# A minibinder against LeuO, substitution by substitution

The target is the HTH-type transcriptional regulator LeuO from Pseudomonas, and the binder is a small helical protein.

Target sequence: MKRNDLRSIDLNLLVVFEALIQERNVTRAASRLSMGQPAVSGALRRLRALFNDPLFKRTGREMKPTPRAISVAQTLGPALDSVCNAIANAQD

Starting binder, the first parent: GYSKKFIKTLMKIYEEVAKDFGLNKKERKKLGKDFLKEFLAELEKSPKDKKEFLEGFESEDPEEVEDMMYSFADKFLRQKLGIPEGAPPKRNQ

The two are predicted to dock like this:
């Protein structure tokens, strides 16, 4: 993937993904993000298309991340931290 | 409007969650009216999000729609029954 290809991706979806990984629950993720619950559901649908993976599967009443979701989360967390740090450092 | 299939699925999920909280048939019916009203009110807040949500329900794999239905029902019942997040769903020890 070339860096310019990111222009066609809604990178805000990655923030929603991280909230879903941490909360394992649509309603709690929505509350954390100050988003409507249907909007989080729609974002998850778009995330599934982006990664070509279910990302979460329901086990009983819980959302359990897939192996790919866990792998993405391990890389994504540090990447988002780096973006946040770059922005914060520019404000100094 | 909402389709009969949508309402039936939503209320089936509500019933599953309500039974885990130990509600009897009368209690589930009484709270079910409020649950339905509150759930639909959440969808009506944004026509755009509502449209996308209902399209997800009609898809071949509506799991993200059902995940929202489950989590909404859980939070609704906790609020009505005074059960904190993270606590066991049953009212009795």
């Amino acid at each position: 993937m070339k860096r310019n290809d990111l222009r066609s991706i809604d990178l805000n979806l990655l923030v929603v993904f991280e909230a879903l990984i941490q909360e394992r629950n649509v309603t709690r993720a929505a509350s954390r993000l100050s988003m409507g619950q249907p909007a989080v559901s729609g974002a998850l649908r778009r995330l599934r298309a982006l990664f070509n993976d279910p990302l979460f599967k329901r086990t009983g009443r819980e959302m359990k991340p897939t192996p790919r979701a866990i792998s993405v989360a391990q890389t994504l967390g540090p990447a988002l931290d780096s973006v946040c740090n770059a922005i914060a450092n520019a404000q100094d | 409007g909402y389709s009969k299939k949508f309402i039936k699925t939503l209320m089936k999920i509500y019933e599953e969650v309500a039974k885990d909280f130990g509600l009897n048939k009368k209690e589930r019916k009484k709270l079910g009216k409020d649950f339905l009203k509150e759930f639909l009110a959440e969808l009506e807040k944004s026509p755009k999000d509502k449209k996308e949500f209902l399209e997800g329900f009609e898809s071949e794999d509506p799991e993200e729609v059902e995940d929202m239905m489950y989590s909404f029902a859980d939070k609704f019942l906790r609020q009505k029954l005074g059960i904190p997040e993270g606590a066991p769903p049953k009212r009795n020890q």

The structures and the changes in binding described here are all computed by a model; none has been measured.

## Helix 4 opposite the target's arginines

The first variant is E64R + E66H. In the parent, the binder's Glu64 makes a backbone hydrogen bond to the target's Ser41, lies against Leu44 and Arg45, and forms salt bridges with Arg45 and Arg48. Glu66 pairs with the target's Arg58. For binding to the target, E64R + E66H is predicted to be harmful. The model gives no reliable placement for the new side chains, but a likely reason is charge: two acids facing arginines disappear, and one becomes an arginine. The parent stays, and the two effects remain unseparated.

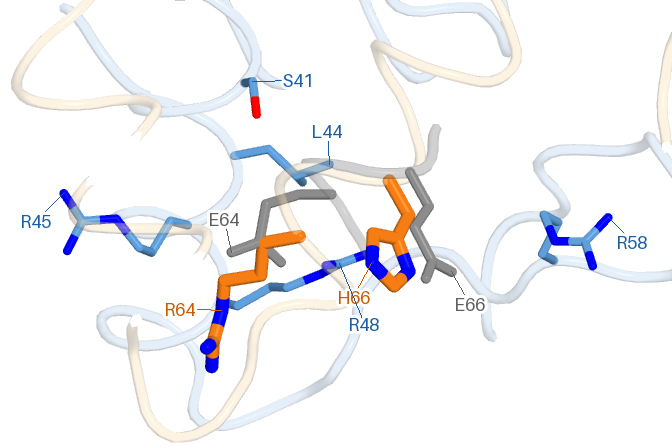
E64R + E66H on the binder, with the old side chains in gray, the new ones in orange and the target's Ser41, Leu44, Arg45, Arg48 and Arg58 in blue. Throughout, dashed lines are the polar contacts of just the one model drawn; the discussion ignores those that don't recur across predictions.

The next variant, D67F, also sits on helix 4. Asp67 forms a salt bridge with the target's Arg58 and touches Met63. D67F yields a binder that, compared to the parent, is predicted to grip the target far more firmly. Phe67 reaches Leu44, Phe56, Lys57, Arg58 and Met63, while the binder's Asp61 gains a salt bridge with Arg48. The broad aromatic ring probably suits the nonpolar side chains here better than a small charged group does. This variant becomes the new parent.

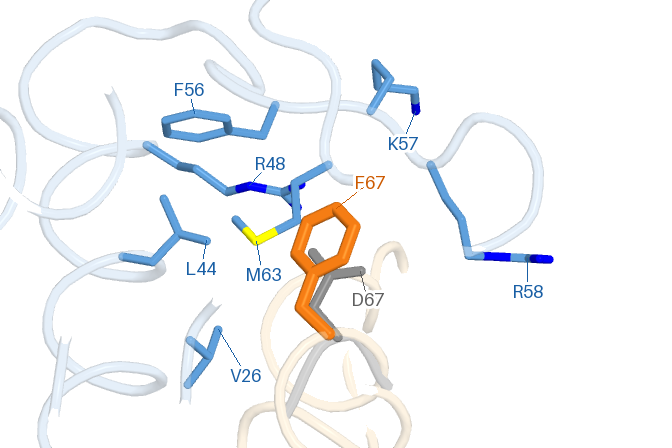
D67F beside the target's Val26, Leu44, Arg48, Phe56, Lys57, Arg58 and Met63.

## Helices 1 to 3 and their neighbors

D20E changes helix 1, where Asp20 touches the target's Arg61 and forms a salt bridge with it. D20E within the binding region of the binder is predicted to have a neutral influence on binding to the target. Glu20 keeps both the contact and the salt bridge, so the negative charge seems to matter more here than the length of the side chain. The parent is unchanged.

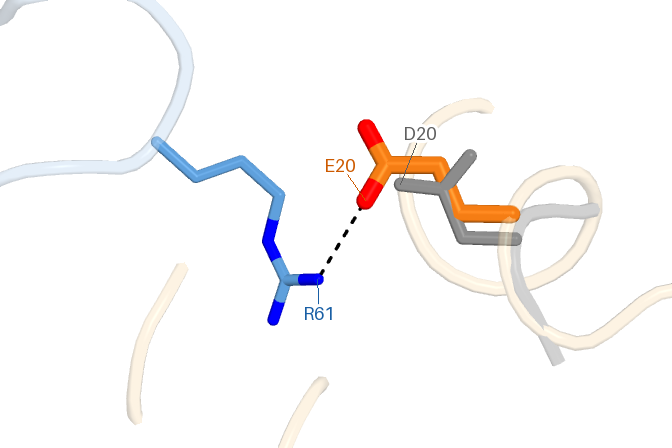
D20E beside the target's Arg61.

On helix 3, the substitution is E52M. Glu52 rests against the target's Gly42 and forms a salt bridge with Arg46. In silico, E52M should lower affinity for the target. Met52 still meets Gly42, but it carries no charge to pair with Arg46, and that lost salt bridge is the likely cost. The parent stays.

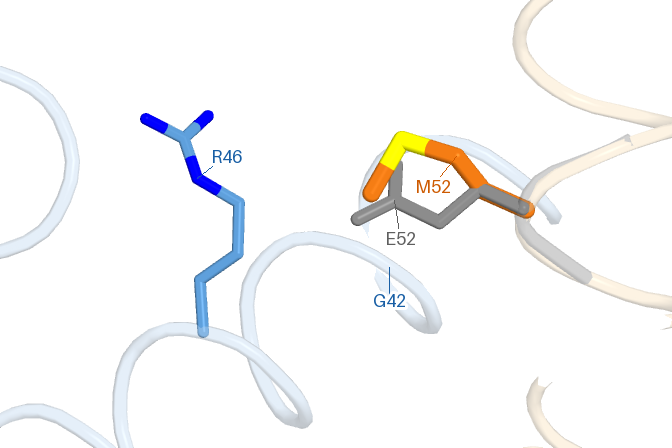
E52M beside the target's Gly42 and Arg46.

E42D shortens an acid on helix 2. The side chain of Glu42 hydrogen-bonds to the backbone of the target's Gln37 and lies against Gln37 and Pro38. For binding to the target, E42D is predicted to be very harmful. Asp42 loses the hydrogen bond and makes only marginal contact with either residue. The charge is the same, so reach is the probable problem. The parent is kept.

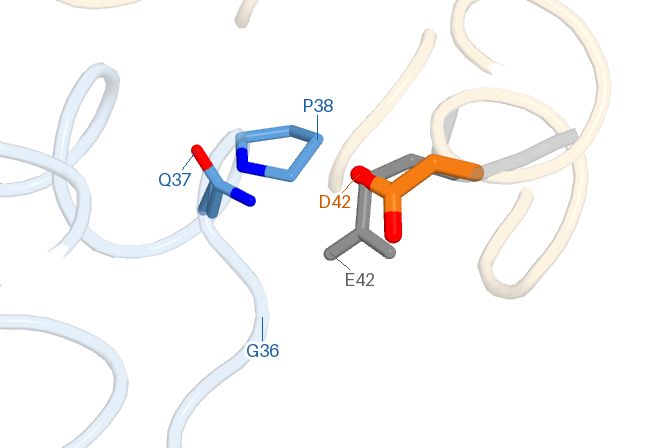
E42D beside the target's Gly36, Gln37 and Pro38.

The following variant, L43A + M68L, trims two nonpolar side chains. Leu43, on helix 2, covers the target's Pro38; Met68, on helix 4, touches Val26, Gln37 and Pro38. L43A + M68L yields a binder that, compared to the parent, is predicted to grip the target far less firmly. Ala43 hardly meets Pro38. Leu68 keeps its predecessor's contacts and adds Ser41, but the binder's Ser71 loses a backbone hydrogen bond to Thr27. Lost nonpolar surface at position 43 is a plausible cause, though the pair cannot be split. The parent remains.

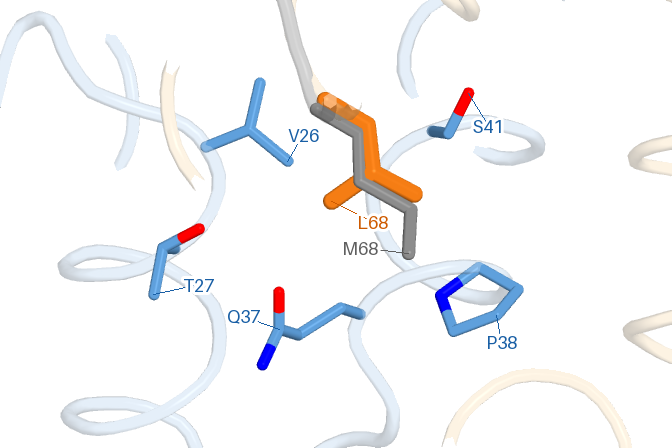
M68L, one of the pair, beside the target's Val26, Thr27, Gln37, Pro38 and Ser41.

D49A returns to helix 3, where Asp49 touches the target's Pro38 and Ala39. D49A within the binding region of the binder is predicted to strongly disfavor binding to the target. Ala49 still touches both residues, so the contacts do not explain the size of the loss. The parent holds.

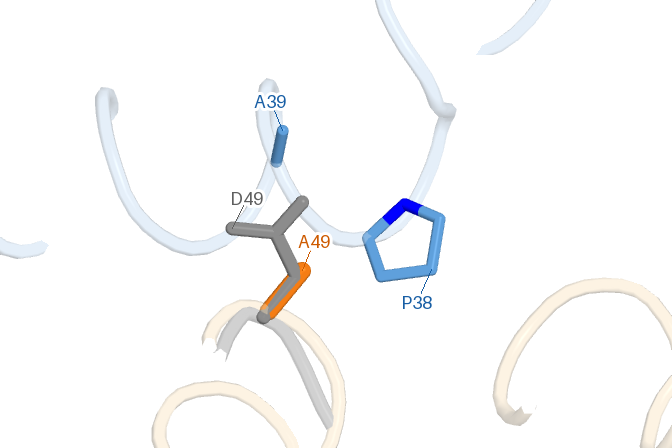
D49A beside the target's Pro38 and Ala39.

## Helix 4 beside Ser41, Arg48 and Thr27

E42Q + E64S removes two acids. Glu42 has its hydrogen bond to the backbone of Gln37 and its contacts with Gln37 and Pro38; Glu64 has its backbone hydrogen bond to Ser41, its contacts with Leu44 and Arg45, and its salt bridges with Arg45 and Arg48. In silico, E42Q + E64S should not noticeably alter affinity for the target. Gln42 hydrogen-bonds to Gln37 but leaves Pro38, and Ser64 loses only the salt bridges. Elsewhere, Glu63 gains contact with Arg48, while Asp49, Tyr70 and Ser71 each lose a contact or hydrogen bond. Gln42 is as long as glutamate, which may help it keep hold of Gln37. The level result could still hide opposing effects, and the parent stays.

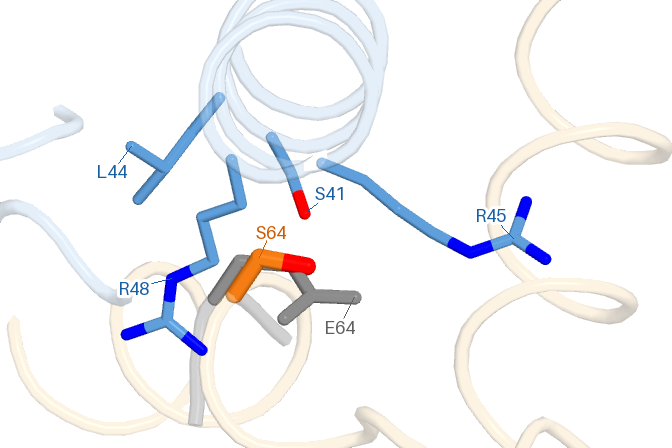
E64S, one of the pair, beside the target's Ser41, Leu44, Arg45 and Arg48.

E64L + F67W enlarges the ring at position 67 and makes position 64 nonpolar. Glu64 has the contacts just described, and Phe67 touches Leu44, Phe56, Lys57, Arg58 and Met63. For binding to the target, E64L + F67W is predicted to be very harmful. Trp67 touches the same five residues, and Leu64 keeps the backbone hydrogen bond while losing the salt bridges. The neighboring Glu63 also loses its salt bridge with Lys57 and its hydrogen bond to the backbone of Arg58. Fewer charge pairs may account for part of the loss, but neither substitution can be singled out. The parent is retained.

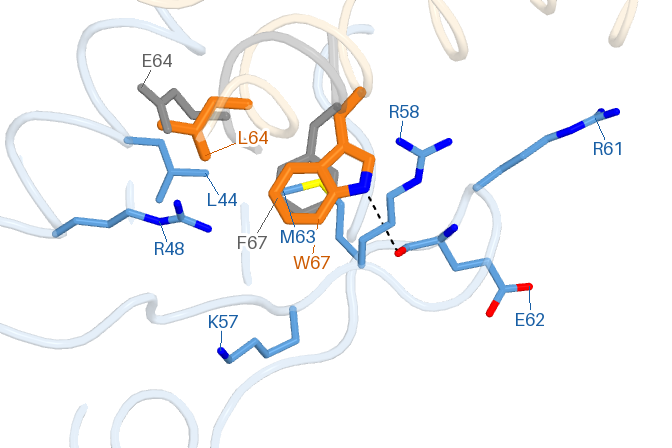
E64L + F67W beside the target's Leu44, Arg48, Lys57, Arg58, Arg61, Glu62 and Met63.

V65A + K75H touches two more helix 4 positions. Val65 scarcely meets the target's Ser41, and Lys75 lies against Thr27. V65A + K75H yields a binder that, compared to the parent, is predicted to grip the target more firmly. Ala65 now makes a backbone hydrogen bond to Ser41, and His75 still touches Thr27. Glu63 and Glu64 gain contact with Arg48, though Glu64 gives up its salt bridge with Arg45. The smaller alanine may let the backbone come closer, but the gain belongs to the pair. Both substitutions carry forward in the new parent.

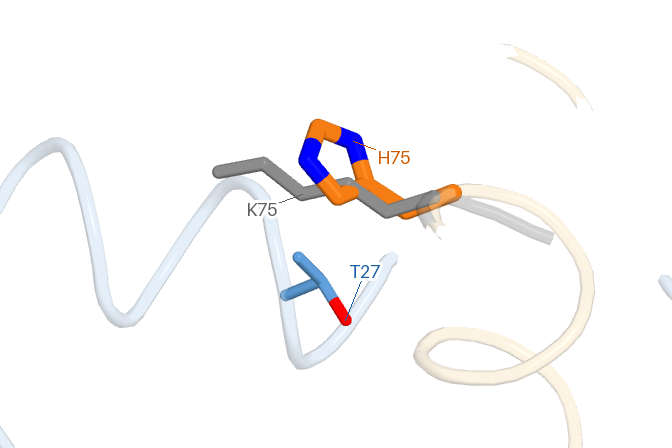
K75H, one of the pair, beside the target's Thr27.

## From helix 3 to the later turns of helix 4

D49E + D74M pairs a longer acid with the loss of another. Asp49 touches Pro38 and Ala39, and Asp74, on helix 4, forms a salt bridge with the target's Arg61. D49E + D74M within the binding region of the binder is predicted to disfavor binding to the target. Glu49 keeps only Ala39, and Met74 touches Arg61 without a charge to offer it. The missing salt bridge is a reasonable suspect, but the pair leaves the blame open. The parent stays.

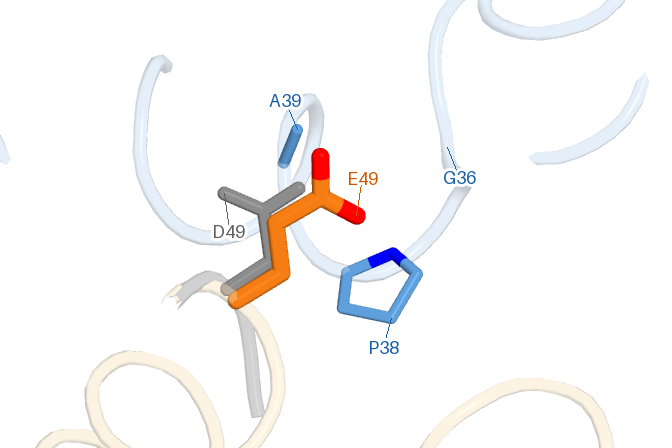
D49E, one of the pair, beside the target's Gly36, Pro38 and Ala39.

F67L tests position 67 alone. Phe67 spans Leu44, Phe56, Lys57, Arg58 and Met63. In silico, F67L should lower affinity for the target. Leu67 keeps only Arg58 and Met63. New contacts appear elsewhere, including a salt bridge between the binder's Glu16 and Arg58, but Ala65 loses its backbone hydrogen bond to Ser41 and Ser71 loses side-chain hydrogen bonds to Thr27. Leucine is nonpolar too, so the smaller surface is the likely shortcoming. The parent is unchanged.

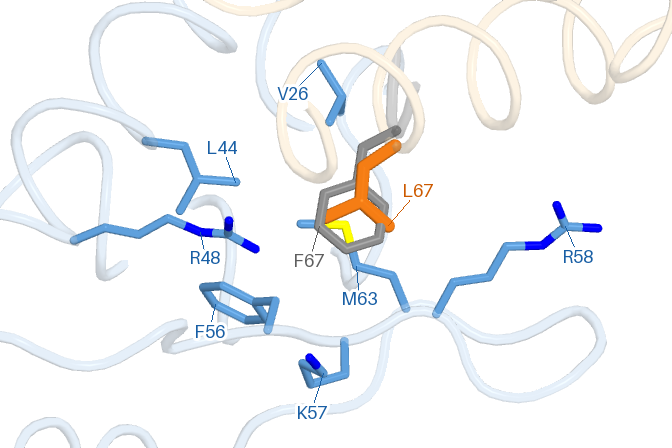
F67L beside the target's Val26, Leu44, Arg48, Phe56, Lys57, Arg58 and Met63.

E42D + D49E shortens one acid and lengthens another. Glu42 holds the backbone of Gln37 and touches Gln37 and Pro38; Asp49 touches Pro38 and Ala39. For binding to the target, E42D + D49E is predicted to be harmful. Asp42 again falls short of Gln37 and Pro38, and Glu49 keeps only Ala39. Ser59 and Glu64 gain interactions with Arg45, while Asp61 loses its salt bridge with Arg48. The short reach of Asp42 probably contributes, as E42D alone also scores poorly in the model; the share due to D49E is unknown. The parent remains.

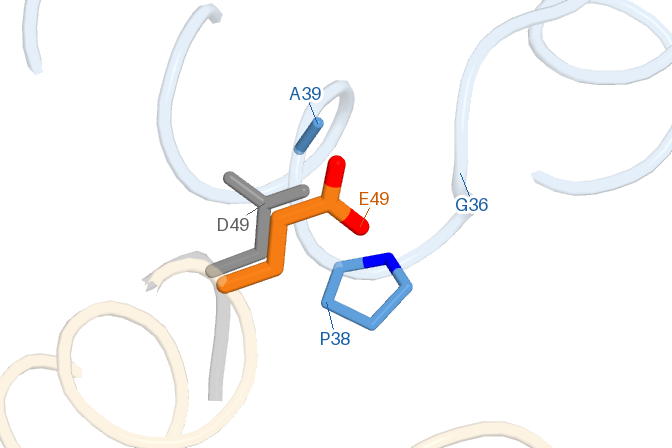
D49E, one of the pair, beside the target's Gly36, Pro38 and Ala39.

## The first turn of helix 4

E64P places a proline near the start of helix 4. In the current parent, Glu64 makes its backbone hydrogen bond to Ser41, touches Leu44, Arg45 and Arg48, and forms a salt bridge with Arg48. E64P yields a binder that, compared to the parent, is predicted to grip the target more firmly. Pro64 keeps everything except the salt bridge, so the contacts alone do not explain the gain. Proline is rigid and well tolerated at the start of a helix, which may steady this turn. The variant becomes the new parent.

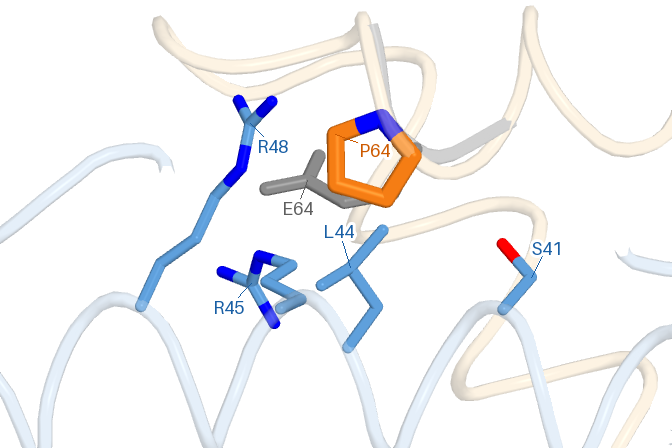
E64P beside the target's Ser41, Leu44, Arg45 and Arg48.

E42Y + P64N revisits two positions. Glu42 has its usual hold on Gln37 and Pro38, and Pro64 has the contacts just listed. E42Y + P64N within the binding region of the binder is predicted to strongly disfavor binding to the target. Tyr42 reproduces the contacts of Glu42. Asn64 adds side-chain hydrogen bonds to Ser41 but leaves Arg48, and Ala65 loses its backbone hydrogen bond to Ser41. These modest changes do not account for so large a loss, nor show which substitution causes it. The parent stays.

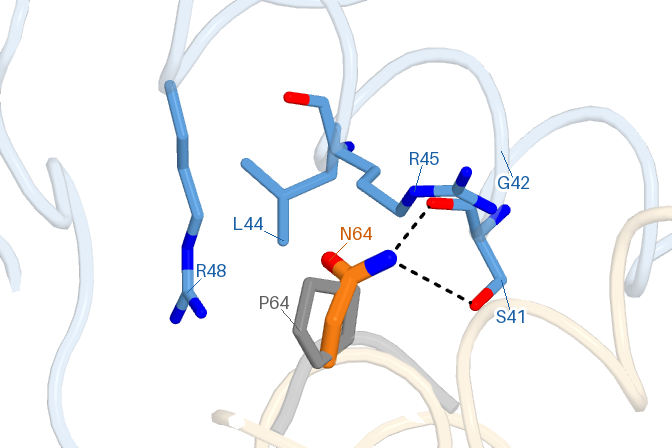
P64N, one of the pair, beside the target's Ser41, Gly42, Leu44, Arg45 and Arg48.

## Around Arg61, Arg48 and Pro38

D74F replaces the acid that forms a salt bridge with the target's Arg61. In silico, D74F should greatly lower affinity for the target. Phe74 touches Arg61 but cannot neutralize its charge. Asp20 also loses its salt bridge with Arg61, and Glu63 and Phe72 each lose a hydrogen bond; Ser71 gains contacts with Asn25 and Val26. Lost charge pairing at Arg61 is the likeliest reason. The parent is kept.

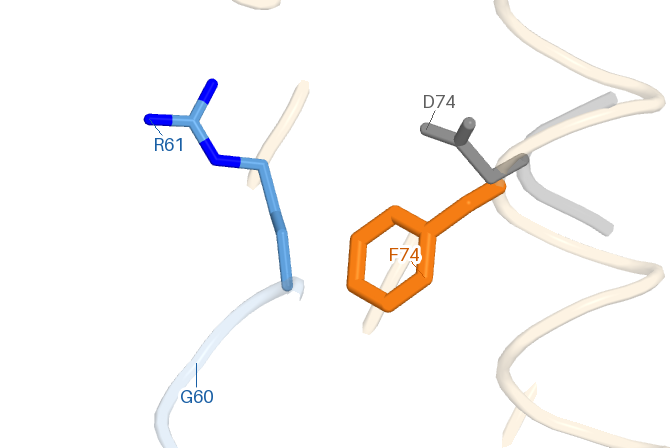
D74F beside the target's Gly60 and Arg61.

D61E + M68E alters a loop and helix 4. Asp61 touches the target's Arg48 and forms a salt bridge with it; Met68 covers Val26, Gln37 and Pro38. For binding to the target, D61E + M68E is predicted to be very harmful. The model offers no dependable placement for either new side chain. A charge at position 68, among nonpolar neighbors, is a plausible culprit, but the pair is not separated. The parent stands.

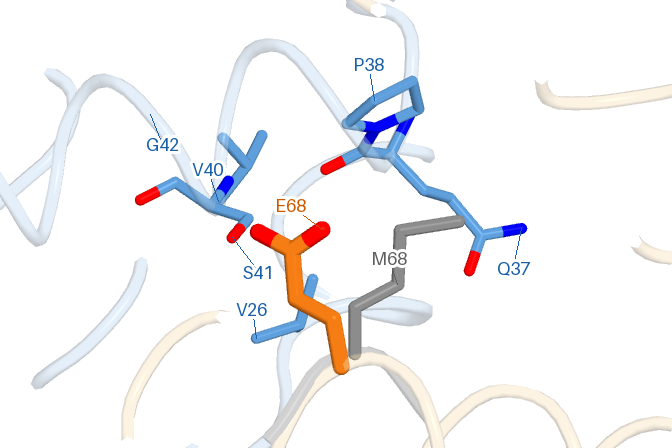
M68E, one of the pair, laid onto the parent's pose beside the target's Val26, Gln37, Pro38, Val40, Ser41 and Gly42.

## The resulting complex

The best design overall is therefore the E64P variant, which also carries D67F and V65A + K75H. It is predicted to bind far better than the starting binder.

Final binder: GYSKKFIKTLMKIYEEVAKDFGLNKKERKKLGKDFLKEFLAELEKSPKDKKEFLEGFESEDPEPAEFMMYSFADHFLRQKLGIPEGAPPKRNQ

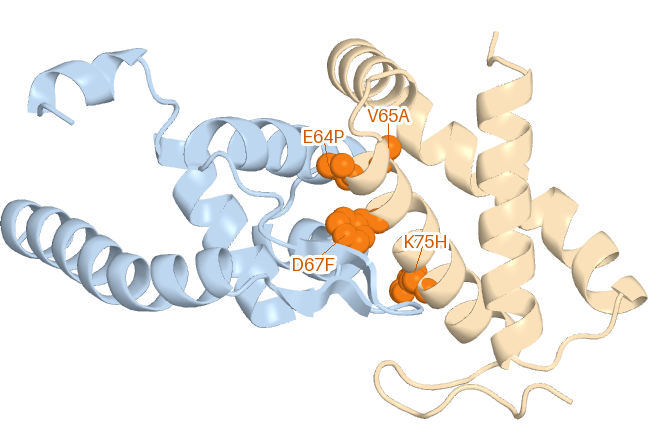
The whole final complex, with the target in pale blue, the binder in pale orange and the side chains that differ from the start as orange spheres.

## What this target wants from a binder

The predictions favor a large aromatic side chain at position 67, against Leu44, Phe56 and Met63. Phenylalanine outperforms both aspartate and leucine there; tryptophan appears only in a losing pair, so its own effect is unknown.

Around that center, they favor acids facing the target's arginines. Position 52 should keep its charge for Arg46, and position 74 its charge for Arg61. Position 20 accepts either acid. Asp61 pairs with Arg48, but its replacement is tested only alongside M68E.

Position 64 is an exception: proline does better than glutamate despite losing a salt bridge. Arginine, leucine and asparagine there all occur in losing pairs, so caution is wise.

Position 42 needs reach as well as polarity. Glutamate serves well, aspartate is too short, and glutamine looks tolerable in a pair. Position 49 favors aspartate over alanine for reasons the contacts do not reveal.

Near Pro38, nonpolar side chains at positions 43 and 68 look worth keeping, though both are tested only in pairs. Alanine at 65 and histidine at 75 help together, with their separate shares unknown.

Above all, the predictions advise against removing acids that face Arg46 or Arg61, shortening Glu42, or shrinking the ring at position 67.